Student: The target is the KEOPS complex Pcc1-like subunit: MTEIAVEYAAGNRLRSEAETARRLIDAYLGDRPDVDRVTLSPSGESVFCVSVEGDRIWCTDTREWIDSMEAVTAARRRLSELS

The starting minibinder is: NYPYTIEELRRMARELAEKVSGKNPKLYEKLQYALMILEAVESSGDSRKSRELFSYAYRYLARIRREI

Here is the predicted structure of the unmutated complex.
């Protein structure tokens, strides 16, 4: 069973974007039998990343459009590699 | 809550993709993602997830359209 997490710089600035990404990832991947949960993970680092089992598999520059479909695609690919 | 049907959004995505084809490869790729989201709306068996995906597809296309 695999955990997918949206890691984001703690504070109010990015939380809405992180929850949007979490909901999108959950909608695409959350019902897979190999996915345990899709969570938010506030970070002390200045990041916006998706991790699978603690490994950051996708990160983006928060000054640009945060495209959550890139995150979904990266997470799906990693899940395929682990199966 | 949105004024468009899924078929209208799909038509919009295809028309925008044709408009930028060969001119803006980055936006063309994003429009393919939009079509993927719309396919997921139709294939989802969960009405809550389907509504969330539809809402995201609409906003995703609106953002792309601002870039053209």

All structures and binding effects here come from computation rather than measurement.

If we swap in Y60L, does the binder hold the target any differently?

Tutor: Yes, its predicted hold is far weaker. Y60, on binder helix 3, rests against target W65, D67 and M69 and hydrogen-bonds to D67. Leucine has neither ring nor hydroxyl, which may be why the variant cannot be placed reliably. The starting design remains the incumbent.

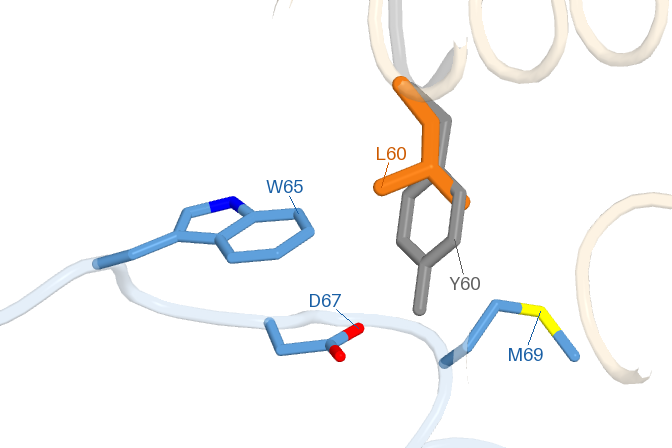
Y60L on the earlier pose near target W65, D67 and M69, with the old side chain gray, the new orange and target residues blue. Only one of the repeated predictions is pictured each time, with dashes for its possible hydrogen bonds; some don't hold up in repeat predictions, and the text doesn't count them.

Student: Any binding benefit from K49Y?

Tutor: Yes, a predicted benefit. This helix 3 position trades contact with target A27 and a salt bridge to D31 for packing against E19 and R23. The binder shifts, bringing its I37 and L53 against target L24, so the gain may come from wider repacking. This becomes the incumbent.

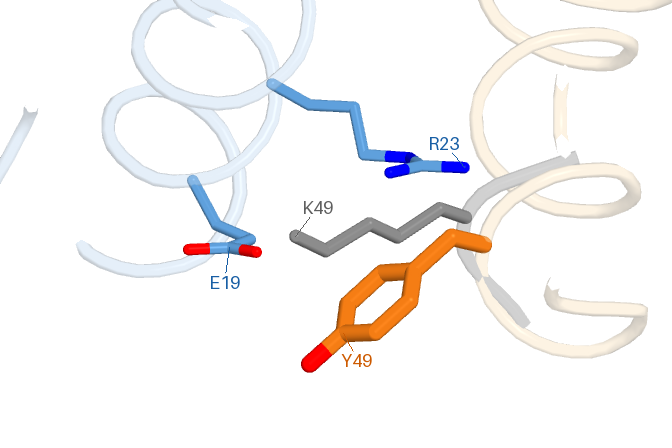
K49Y near target E19 and R23, with the old binder laid onto the new pose.

Student: True or false: Y33D would boost affinity.

Tutor: False; predicted affinity falls sharply. Y33, on helix 2, touches target M69 and hydrogen-bonds to T73. Aspartate keeps the M69 contact and bonds to target Y28, but the pose moves and binder K30 loses its salt bridges to target D67 and E70. Negative charge probably suits this acidic neighborhood poorly.

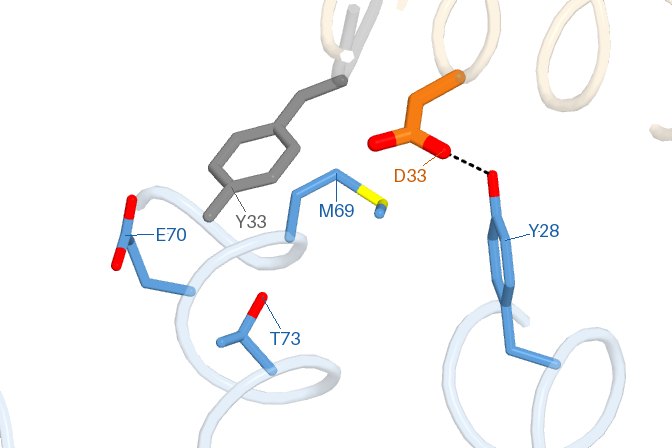
Y33D with target Y28, M69, E70 and T73.

Student: How does M36L/E39K/D46N change affinity?

Tutor: The prediction lowers it greatly, with no dependable pose. Binder M36, on helix 2, contacts target Y28 and M69, and its backbone hydrogen-bonds to Y28. Binder E39 and D46 only graze target Y28 and R23, respectively. Losing methionine is a plausible cause, but the edits cannot be separated.

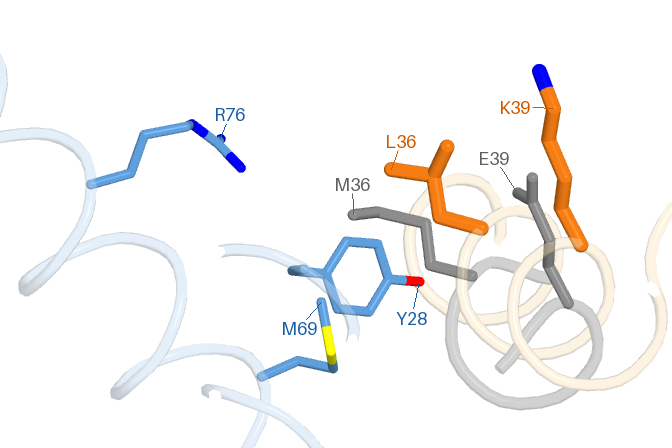
M36L/E39K with target Y28, M69 and R76.

Student: Does M36D alone alter the binder's hold?

Tutor: Yes, its modelled hold is much weaker, and its placement is uncertain. Aspartate puts a short, charged side chain where methionine lies against target Y28 and M69, presumably sacrificing nonpolar packing.

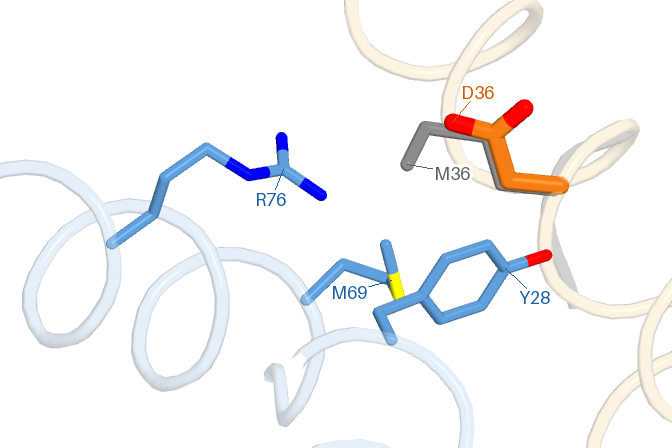
M36D on the earlier pose, with target Y28, M69 and R76.

Student: Any benefit from Y33E/Y56F/Y60M?

Tutor: None; it is a large predicted liability. Binder Y56, on helix 3, contacts target T20, L24, W65 and S68 and hydrogen-bonds to the backbone of I66 and S68. Its hydroxyl disappears along with those of Y33 and Y60, which bond to target T73 and D67. No convincing pose emerges, and no single edit can be blamed.

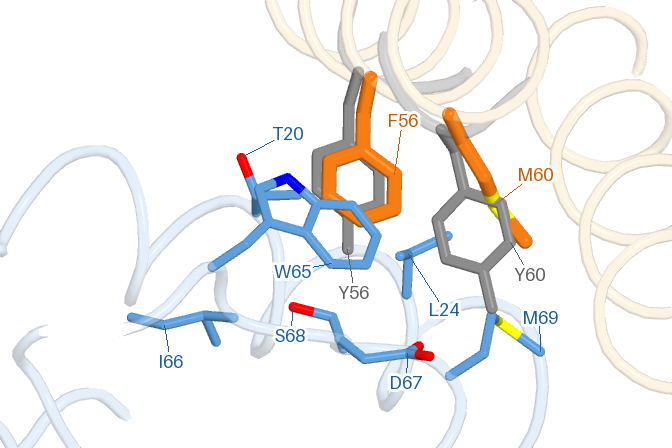
Y56F/Y60M on the earlier pose, with target T20, L24 and W65 through M69.

Student: True or false: D46P would raise affinity.

Tutor: False; computed affinity stays about level. This binder loop residue only brushes target R23, and proline makes no lasting contact, so little seems at stake. The incumbent stays.

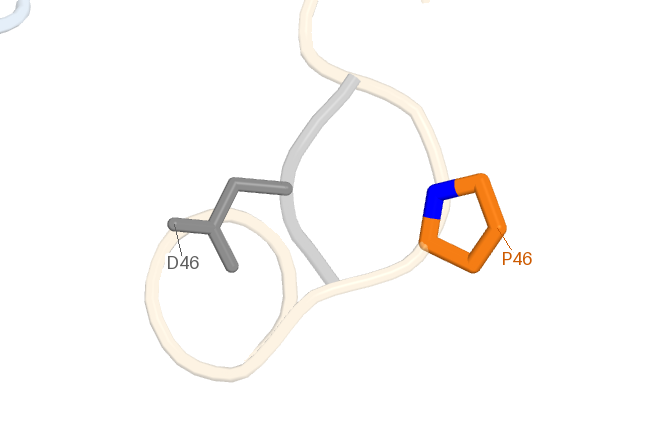
D46P, with the old binder laid onto the new pose.

Student: What does E52F do to affinity?

Tutor: It is predicted to raise it. E52, on helix 3, has no stable target partner, whereas phenylalanine settles against target T20, R23 and L24. The pose shifts and binder M36 and I37 lose some packing, but covering this helical surface with a ring apparently outweighs that. E52F joins the incumbent.

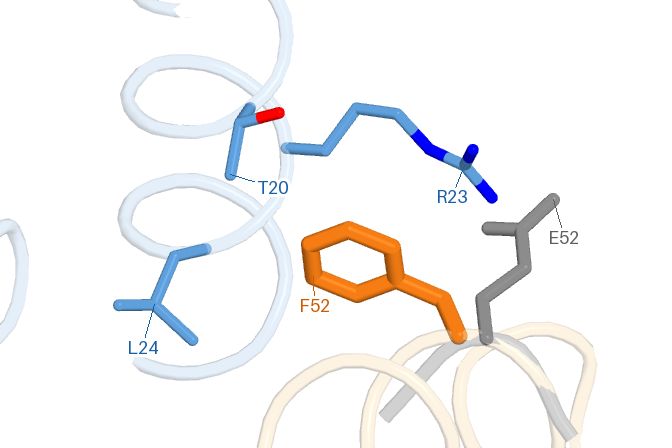
E52F near target T20, R23 and L24, with the old binder laid onto the new pose.

Student: With A40F, does the binder hold on any differently?

Tutor: Not really; the prediction is much as before. A40, on helix 2, touches target Y28, and phenylalanine also reaches A27. The extra bulk seems tolerated without helping, so alanine stays.

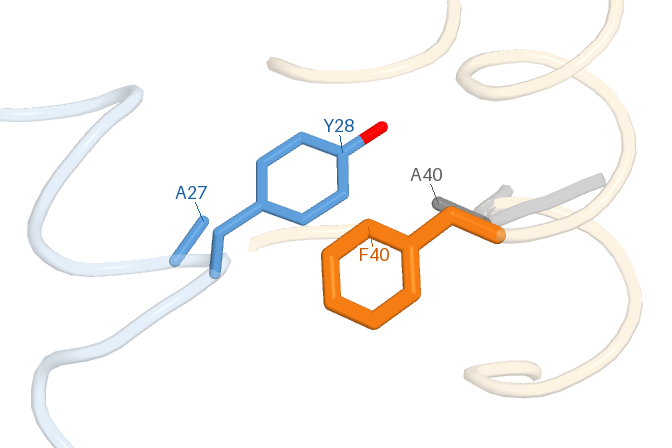
A40F with target A27 and Y28.

Student: Any binding benefit from K30G/Y33Q/A40I?

Tutor: None. It is a severe predicted liability, with no trustworthy pose. These helix 2 edits replace K30, which touches target W65 and pairs with D67 and E70, and the residues meeting target M69 and Y28. Glycine may also loosen the helix, but each edit's share is unknown.

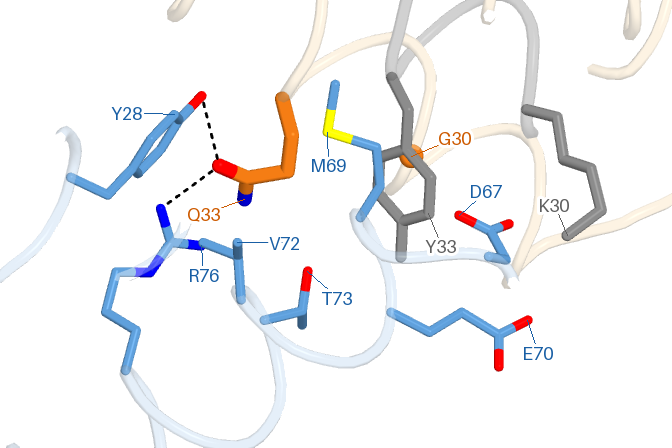
K30G/Y33Q with target Y28, D67, M69, E70, V72, T73 and R76.

Student: True or false: L53A would boost affinity.

Tutor: False; predicted affinity goes down. L53, on helix 3, lightly touches target L24, A27 and Y28, while alanine makes no steady contact. Binder A40, Y49 and I64 also lose contacts, suggesting that leucine helps seat the wider interface.

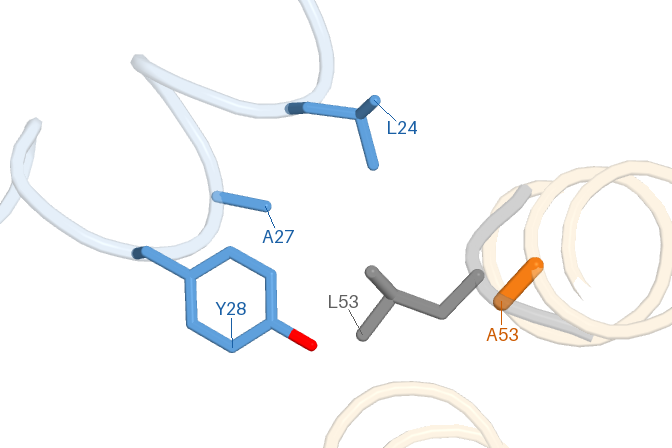
L53A with target L24, A27 and Y28.

Student: How does E29R/Y49K/E67M change affinity?

Tutor: It is expected to raise it. Neither binder glutamate has a steady target contact, whereas R29 on helix 2 grazes target E70 and M67 on helix 3 leans against target W65. Restoring K49 keeps target A27 and exchanges D26 packing for the D31 salt bridge. Any of these may contribute, and all enter the incumbent.

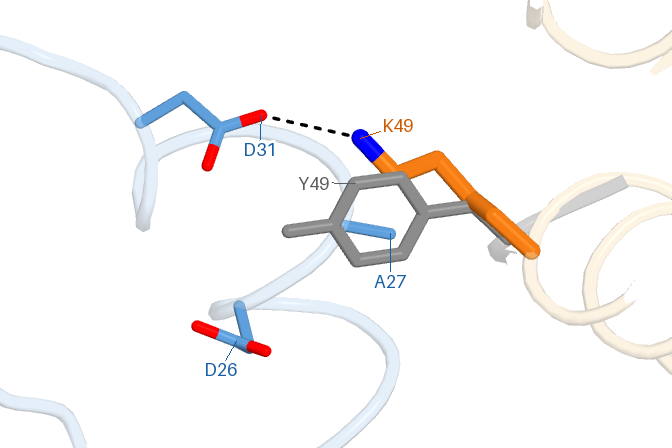
Y49K with target D26, A27 and D31.

Student: If we swap in L53F/Y56E/R63L, does the hold change?

Tutor: Yes, the modelled hold weakens greatly. Along helix 3, F53 adds target L24 and Y28 to its A27 contact, and L63 keeps target W65. E56, however, only skims target T20, losing L24 and the S68 backbone bond. That loss is the likeliest cause, though it is not isolated.

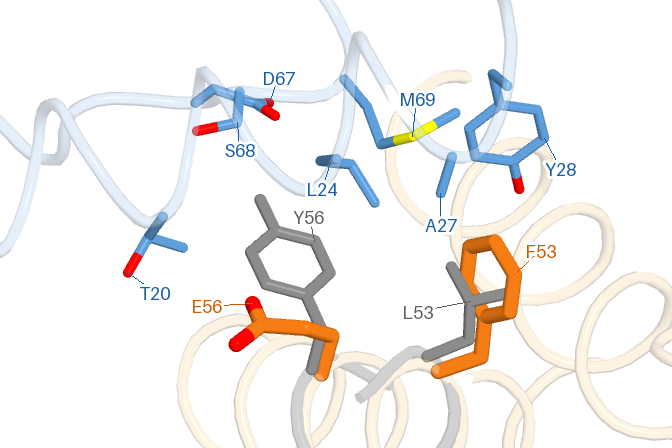
L53F/Y56E with target T20, L24, A27, Y28, D67, S68 and M69.

Student: Any benefit from Y33P/Y60F/M67L?

Tutor: None; predicted binding is far worse. Most packing survives, including binder L67 against target W65. But P33 loses target E70, F60 cannot hydrogen-bond to target D67, and binder Y56 loses its bond to target S68. Proline may also distort helix 2, so the causes remain entangled.

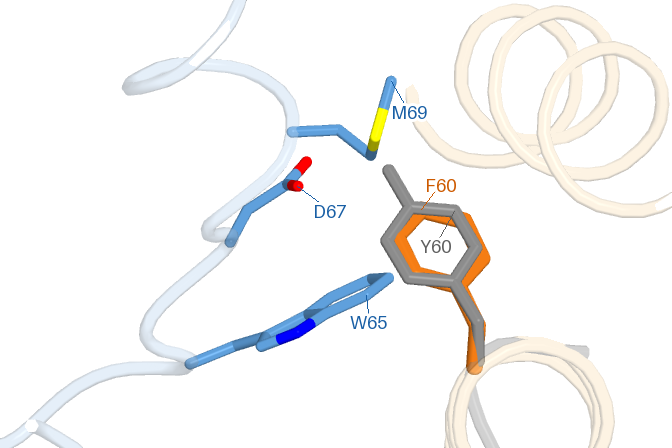
Y60F with target W65, D67 and M69.

Student: True or false: K49R would increase affinity.

Tutor: False; expected affinity is about level. Arginine keeps lysine's contact with target A27 and salt bridge to D31, so either positive side chain seems adequate. Lysine stays.

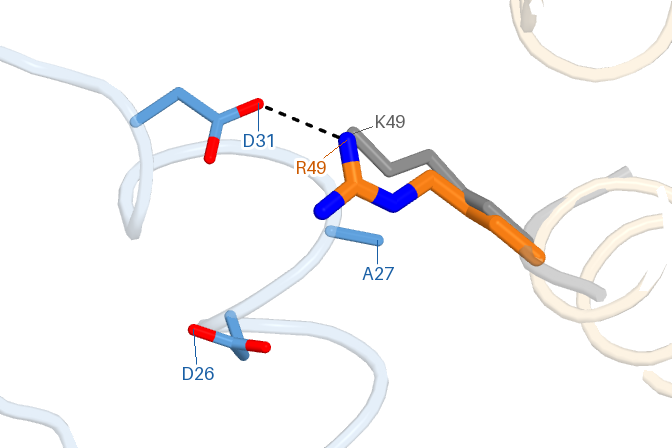
K49R with target D26, A27 and D31.

Student: How does F52E change affinity?

Tutor: It lowers predicted affinity steeply. Glutamate gains a salt bridge to target R23 but gives up the ring's packing against R23 and L24. As in the opposite swap, covering this surface appears worth more than pairing charges.

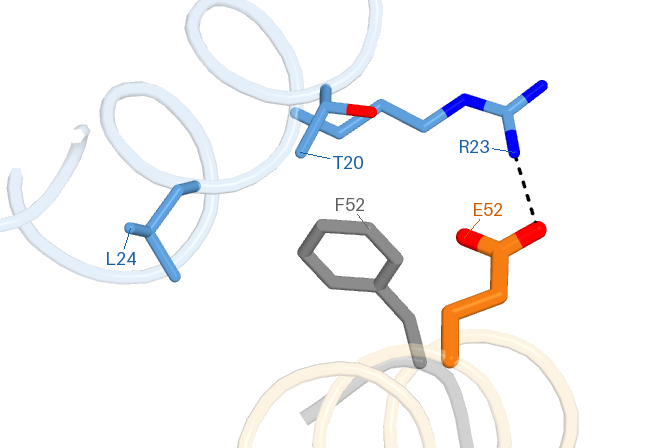
F52E with target T20, R23 and L24.

Student: Which design comes out best overall?

Tutor: The incumbent, which differs from the start by E29R/E52F/E67M. It has a confidently modelled interface and far better predicted binding than the starting design: NYPYTIEELRRMARELAEKVSGKNPKLYRKLQYALMILEAVESSGDSRKSRFLFSYAYRYLARIRRMI

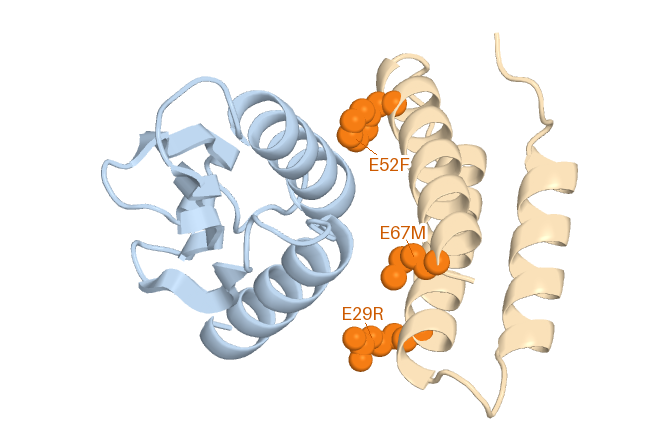
The final complex, with the target pale blue, the binder pale orange and side chains differing from the start as orange spheres.

Student: What does this target want from a binder?

Tutor: The predictions favor an aromatic face on binder helix 3: F52 against target R23 and L24, Y56 against T20 and L24 while bonding to the S68 backbone, and Y60 over W65 and M69 while bonding to D67. Single edits support F52 and Y60, whereas Y56 changes only alongside other residues.

Around that face, they favor keeping binder Y33 beside target M69, binder M36 near target Y28, and leucine's bulk at 53. Positive side chains at binder 30 and 49 complement target D67 and D31, although tyrosine also works at 49. Binder M67 adds packing on target W65, with its individual value uncertain.

Binder positions 40 and 46 tolerate phenylalanine and proline, respectively. The predictions argue against acidic residues at 33, 36, 52 and probably 56, against trimming L53 to alanine, and against replacing the interface tyrosines.